# Mutating a helical minibinder against a DUF1844 protein

The starting design was an 87-residue minibinder that laid two helices against a DUF1844 domain-containing protein from an Omnitrophica bacterium.

Target sequence: MMDQENQKKVDENWKNQVNKEKKESVDSNDVYHQPTFSIFLSSLGMQAMIAMGKLENPLTKKSETNFEQARFLIDTLGVIEQKTRNNLNPEEKTLLEEYLYNLRMMYIELKKSTND

Starting binder sequence: SLRERIRSILREYRDTKESFEKLARKFMRIMRGGSGEEEEEEDEEEEEEEGSSPSTRQLRYNLRAIMHNWMRALKQKLLRRLRELLQ

The two are predicted to dock like this:
Amino acid sequence: MMDQENQKKVDENWKNQVNKEKKESVDSNDVYHQPTFSIFLSSLGMQAMIAMGKLENPLTKKSETNFEQARFLIDTLGVIEQKTRNNLNPEEKTLLEEYLYNLRMMYIELKKSTND
Amino acid sequence: SLRERIRSILREYRDTKESFEKLARKFMRIMRGGSGEEEEEEDEEEEEEEGSSPSTRQLRYNLRAIMHNWMRALKQKLLRRLRELLQ
């Protein structure tokens, strides 16, 4: 187990580093988007849809289907749902449930059309 | 020519940004409407905030945050290529 005194020092160093960076970003006019749970979910959902070929990869500009990658990403959202039960506000809960439902249905539809 | 190679790098950045913007619009359409079909109708004009629901505004903000992060990585890659050209 990690020593609690060492954990406290790391936490303090992190806070100091973040405060330093906030001062620098005000001067640089660089936009920092504070991460949120909904941003995290949107990123995974987008990646899952790219893996299913529903969206083009914007870097390669190609649409390719990777069922294994898509399944892994959707299952990752399922793990997140299990680990966050009773710890989400109503908006976060609704968003996660909608993403899981939509992505799972898309995966099933895509597998069905590919087998035909 | 060096000038054309520099222009090509700048064009790559612009084209990739446009590709991400198109992807973001398609993602919002699919998740907002719940349908997965390809609607090629680009009938949405200016996507100002008038008439937008709170969930649509949140999703738009999320996609801008994701795009900013991806474009930053691309910018660093392209700056490295520019430095190599100017050696």
């Amino acid at each position: 187990m990690m020593d609690q005194e060492n954990q406290k020092k790391v936490d303090e160093n992190w806070k100091n580093q973040v405060n330093k960076e906030k001062k620098e970003s005000v001067d640089s006019n660089d936009v920092y988007h504070q991460p949120t749970f909904s941003i995290f979910l949107s990123s995974l959902g987008m990646q899952a849809m790219i893996a299913m070929g529903k969206l083009e990869n914007p870097l390669t500009k190609k649409s390719e289907t990777n069922f294994e990658q898509a399944r892994f990403l959707i299952d990752t959202l399922g793990v997140i749902e299990q680990k966050t039960r009773n710890n989400l506000n109503p908006e976060e809960k609704t968003l996660l449930e909608e993403y899981l439902y939509n992505l799972r249905m898309m995966y099933i539809e895509l597998k069905k059309s590919t087998n035909d | 020519s060096l000038r054309e190679r520099i222009r090509s790098i700048l064009r790559e950045y612009r084209d990739t940004k446009e590709s991400f913007e198109k992807l973001a619009r398609k993602f919002m359409r699919i998740m907002r409407g719940g349908s997965g079909e390809e609607e090629e109708e680009e009938d949405e004009e200016e996507e100002e905030e008038e008439g937008s629901s709170p969930s649509t505004r949140q999703l738009r903000y999320n996609l801008r945050a994701i795009m900013h992060n991806w474009m930053r990585a691309l910018k660093q890659k392209l700056l490295r290529r520019l430095r190599e050209l100017l050696q």

On binder helix 1, F20, L23, F27 and I30 covered a hydrophobic patch formed by target M46, M49, I50, L55 and P58. On helix 2, Y61, N62, A65, I66 and H68 met the target around H33, S38, I39 and S42. All structures and binding outcomes here were computed, not measured. Each round mutated the best design so far, called the incumbent.

## Round 1

L23F and F27V altered helix 1 over the target's hydrophobic patch, while Y61H altered a helix 2 contact with target H33 and I39. The variant was flagged for a large predicted affinity loss. F23 kept the leucine's partners, but V27 retained only target L55 and H61 disengaged, suggesting that lost packing was responsible.

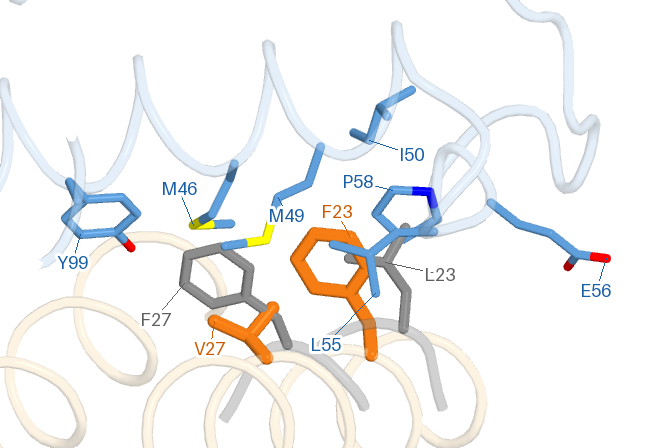
L23F and F27V near target M46, M49 and L55, with old side chains gray, new ones orange and target residues blue. Throughout, dashed lines are the polar contacts of just the one model drawn; the description keeps to bonds found in a majority of the models.

## Round 2

Y61I, N62H and R72E changed helix 2, where Y61 contacted target H33 and I39, N62 hydrogen-bonded to target S38 and S42, and R72 grazed target V31. The modelled variant bound far less favorably than the incumbent. The binder shifted, I61 and E72 made no steady contact, and H62 lost the hydrogen bonds, which together probably loosened this helix.

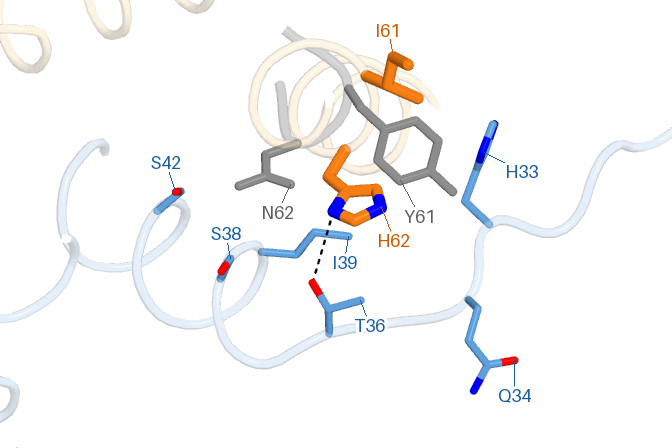
N62H and Y61I beside target H33, S38, I39 and S42.

## Round 3

S19Y enlarged a helix 1 residue resting on target P58, and Q58K replaced a helix 2 residue brushing target S38. The target was predicted to be held much more weakly. Y19 gained a hydrogen bond to target E56, and K58 a salt bridge to target E91. However, binder L23 lost target I50 and N62 lost its bond to target S42, so the additions may have disturbed the central fit.

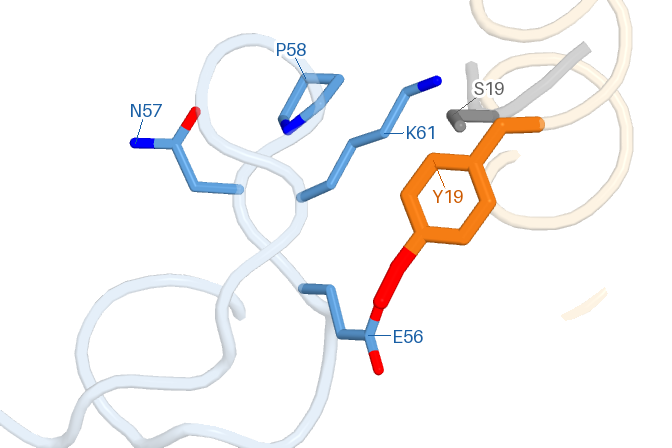
S19Y beside target E56, P58 and K61.

## Round 4

D15E changed a helix 1 residue skimming target K61, F27R replaced the ring on the hydrophobic patch, and I66L altered packing against target S42 and S43. The computed outcome was a severely destabilized complex. No reliable pose emerged, though placing a charge against nonpolar side chains was a plausible cause.

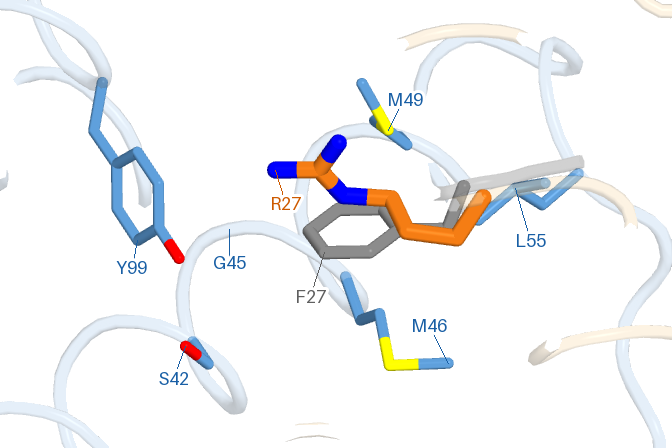
F27R with target M46, M49, L55 and Y99.

## Round 5

K26R changed a helix 1 lysine contacting target L55 and the K54 backbone, while R64G removed a helix 2 side chain grazing target H33. In the prediction, this looked like a step backward. Both positions kept their contacts, leaving the loss unexplained, although glycine may have weakened the helix.

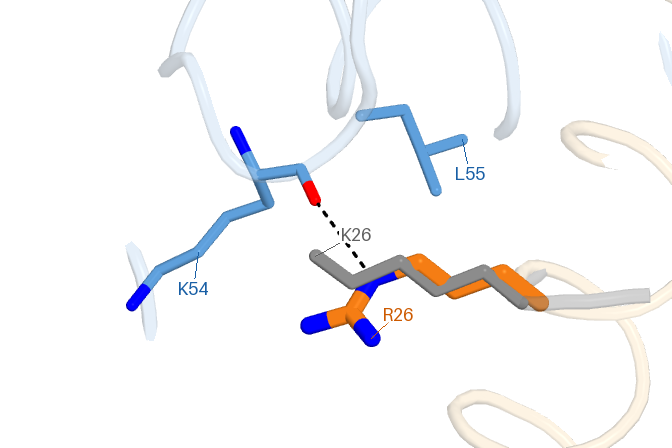
K26R beside target K54 and L55.

## Round 6

L23M changed a residue lying on target M46, I50, L55 and P58, and A65R one facing target H33 and I39. The predicted verdict was a roughly equivalent binder, and the incumbent stayed. R65 hydrogen-bonded to the backbone of target H33 and Q34, perhaps offsetting packing lost by binder M23, Y61 and H68.

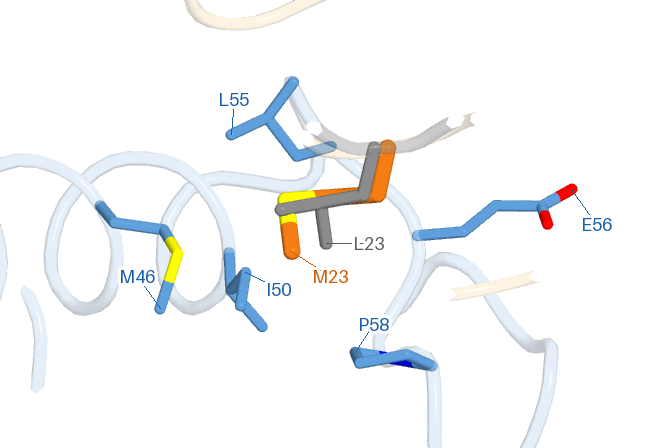
L23M among target M46, I50, L55 and P58.

## Round 7

L23T and F27M altered two residues on the hydrophobic patch, and N62I replaced the partner of target S38 and S42. The set registered as about neutral for predicted affinity and was not kept. M27 preserved most of the ring's contacts, T23 bonded to the target E56 backbone, and I62 packed without hydrogen bonds. The asparagine's bonds thus seemed dispensable in this combination.

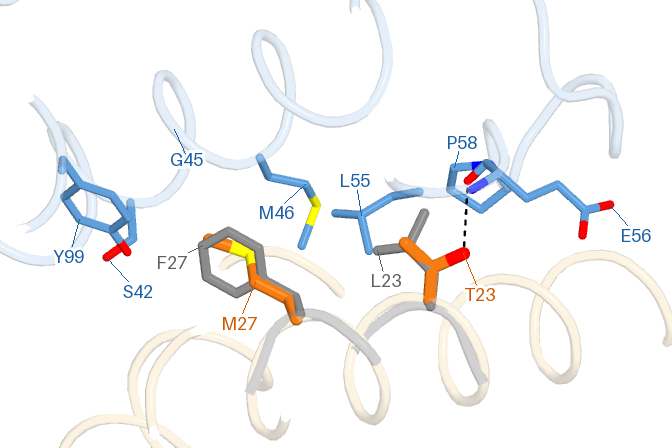
F27M and L23T near target M46, L55, E56 and Y99.

## Round 8

T16I and K26M replaced helix 1 residues that hydrogen-bonded to target K61 and the target K54 backbone, respectively. The modelled variant bound about as favorably as the incumbent, which remained. Both bonds vanished and only light contacts survived, suggesting that these polar links contributed little.

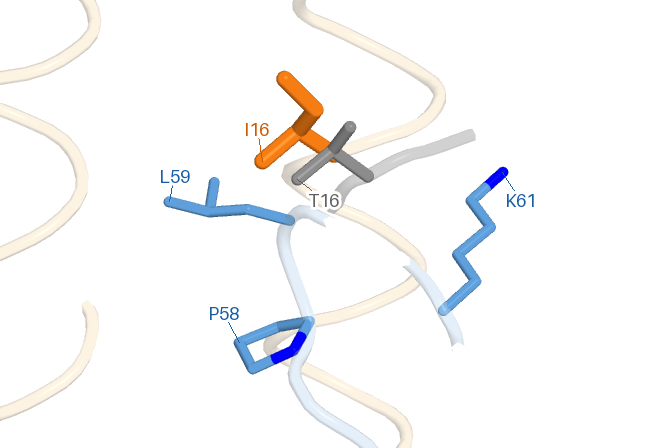
T16I near target P58, L59 and K61.

## Round 9

S19A changed the serine against target P58, and H68D replaced a histidine contacting target H33 and the V31 backbone. With these mutations the target was predicted to be held more tightly, and both were adopted. A19 nestled against target P58 and K61, D68 hydrogen-bonded to target H33, and binder R72 bonded to the target V31 backbone. Either the nonpolar packing or the rearranged hydrogen bonds could have explained the gain.

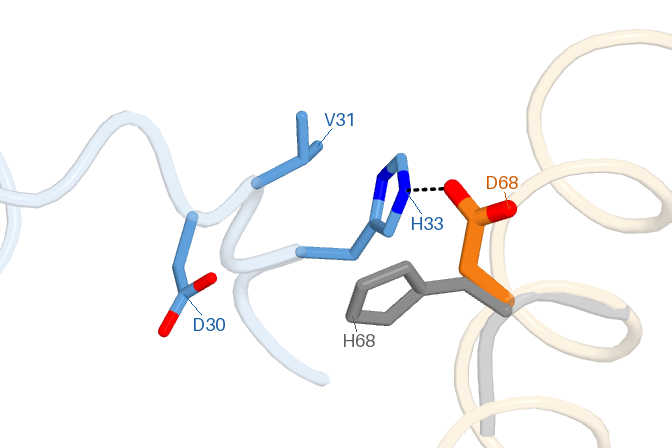
H68D beside target D30, V31 and H33.

## Round 10

F20Y added a hydroxyl to a ring touching target M46 and P58, while A65G removed the methyl against target H33 and I39. The pair strongly destabilized the modelled complex. Binder Y20 and L23 both lost target M46, and G65 only brushed target H33. A hydroxyl may have suited the nonpolar patch poorly, and glycine may have cost both packing and helix stability.

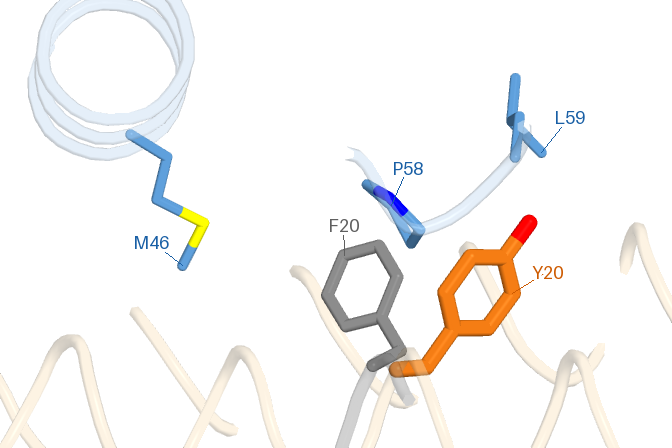
F20Y near target M46, P58 and L59.

## Round 11

K26W, N62V and A65S changed residues contacting, respectively, target L55, the target serines S38 and S42, and target H33 and I39. Computationally, the mutant looked like a long step backward. Its placement was too uncertain for contacts to explain why, and round 7 argued against blaming the lost hydrogen bonds alone.

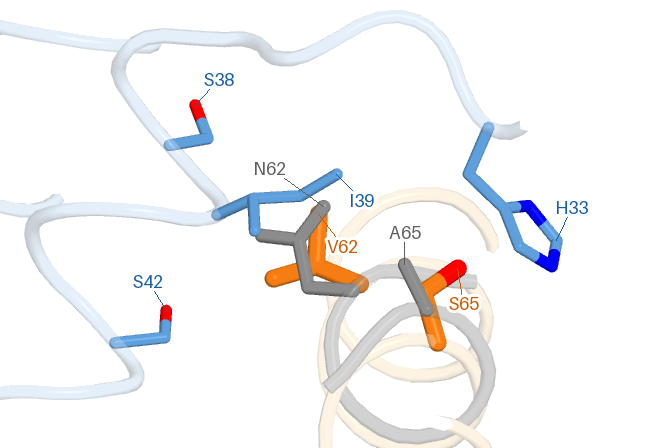
N62V and A65S with target H33, S38, I39 and S42.

## Round 12

L23Y and A65L enlarged residues on the hydrophobic patch and against target H33 and I39, while L59Y enlarged a helix 2 residue grazing target S42 and Y99. The predicted verdict was a badly impaired binder. It could not be placed with confidence, so crowding remained only a possible explanation.

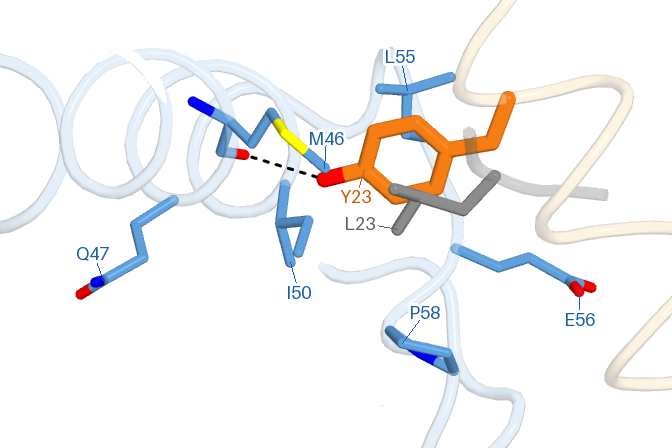
L23Y with target M46, I50, L55 and P58.

## Round 13

A19Y, A65T and I66W added bulk at residues touching target P58, H33 and S43, respectively. They drew a flag for a large predicted affinity loss. No dependable pose resulted, but tryptophan may have been too big to lie against the target helix, and tyrosine at binder position 19 had also accompanied the loss in round 3.

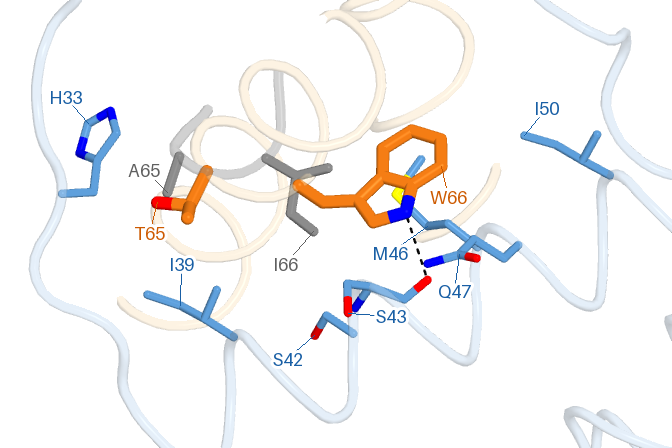
I66W and A65T with target H33, I39, S42, S43 and M46.

## Round 14

F27T replaced the ring spanning target G45, M46, M49, L55 and Y99, and Y61I replaced a tyrosine now hydrogen-bonded to target H33. The modelled variant bound less favorably than the incumbent. T27 merely skimmed the patch and I61 lost steady contact, suggesting that, as in round 1, the shorter side chains lacked reach.

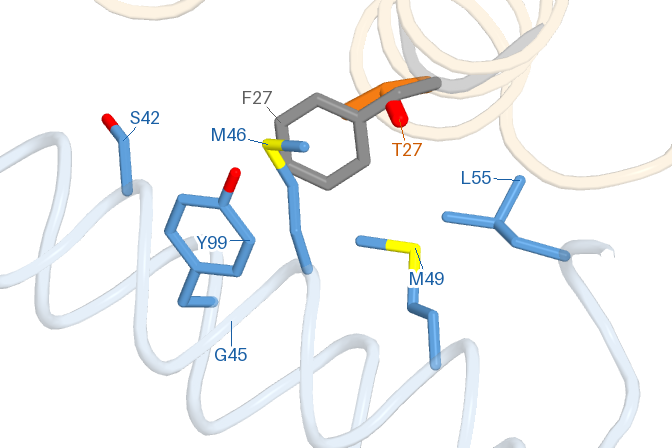
F27T near target M46, M49, L55 and Y99.

## Round 15

On helix 1, E12F changed a residue grazing target K61, and E21K one without steady contact. On helix 2, W70F changed a ring lying against target M46, P58 and L59. The target was expected to be held more tightly, and all three were carried forward. F12 and F70 both met target L59, while K21 stayed off the interface. Better hydrophobic cover of that leucine was a plausible cause, though no mutation was tested alone.

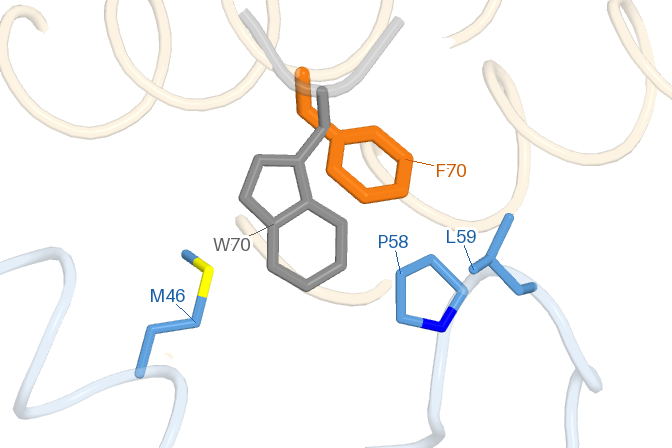
W70F near target M46, P58 and L59.

## Round 16

K26M, F27I and F70L changed residues resting on target L55, the hydrophobic patch and target L59, respectively. The computed stability of the complex was essentially unchanged, and the incumbent stood. M26 kept target L55 and I27 still reached target M46, M49 and L55, but binder L70 and F12 lost target L59. New packing elsewhere, including binder L59 on target Y99, may have compensated.

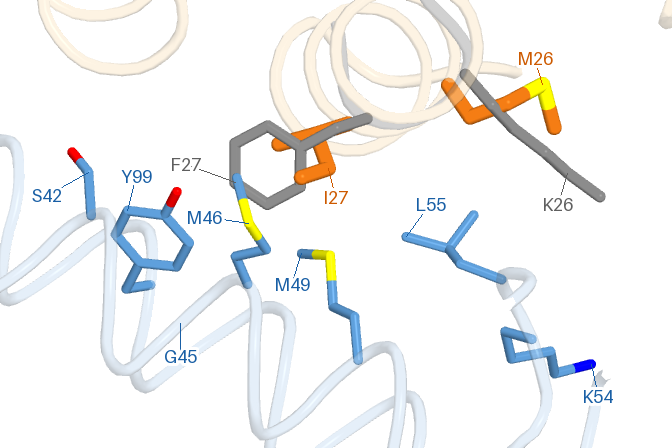
F27I and K26M near target M46, M49, K54 and L55.

## Round 17

M67K and L82M altered helix 2 residues with no steady hold on the target. Predicted binding looked like a wash, and neither was kept. The new side chains also stayed clear of the target, which probably explained the indifference.

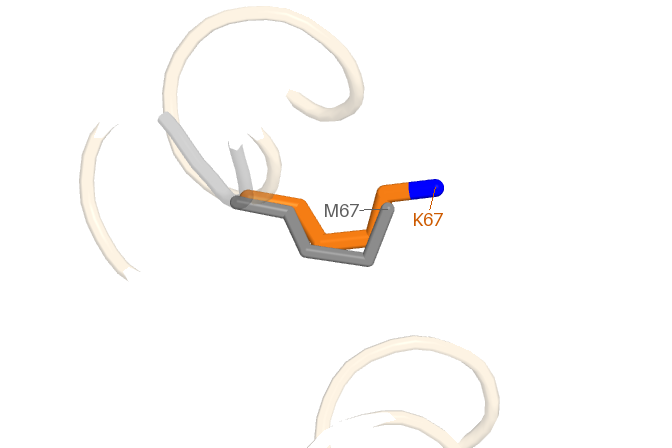
M67K, with no target residue near enough to draw.

## The final design and what the target wants

The best design came from round 15. It carried E12F, S19A, E21K, H68D and W70F, had a confidently modelled interface, and was predicted to bind better than the start.

Final binder sequence: SLRERIRSILRFYRDTKEAFKKLARKFMRIMRGGSGEEEEEEDEEEEEEEGSSPSTRQLRYNLRAIMDNFMRALKQKLLRRLRELLQ

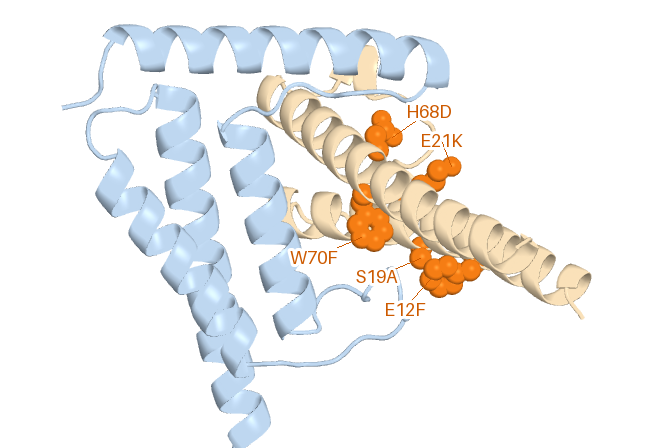
The final complex, with the target pale blue, the binder pale orange and side chains differing from the start as orange spheres.

On binder helix 1, the predictions favored nonpolar cover of target M46, M49, I50, L55 and P58 by F20, L23, F27 and I30. Position 27 appeared to need a sizeable hydrophobic side chain, with phenylalanine, methionine or isoleucine serving, while position 23 tolerated methionine or threonine. Near the target loop, they favored a small residue at binder position 19 and phenylalanines at 12 and 70 against target L59.

On binder helix 2, they favored Y61 and D68 hydrogen-bonding to target H33, asparagine or isoleucine at 62, alanine or arginine at 65, and isoleucine at 66.

They argued against valine, threonine or arginine at binder position 27, aromatics at 19 or 23, tyrosine at 20, replacing Y61, and glycine within helix 2. Because every mutation was tested alongside others, these preferences remained inferences from combinations.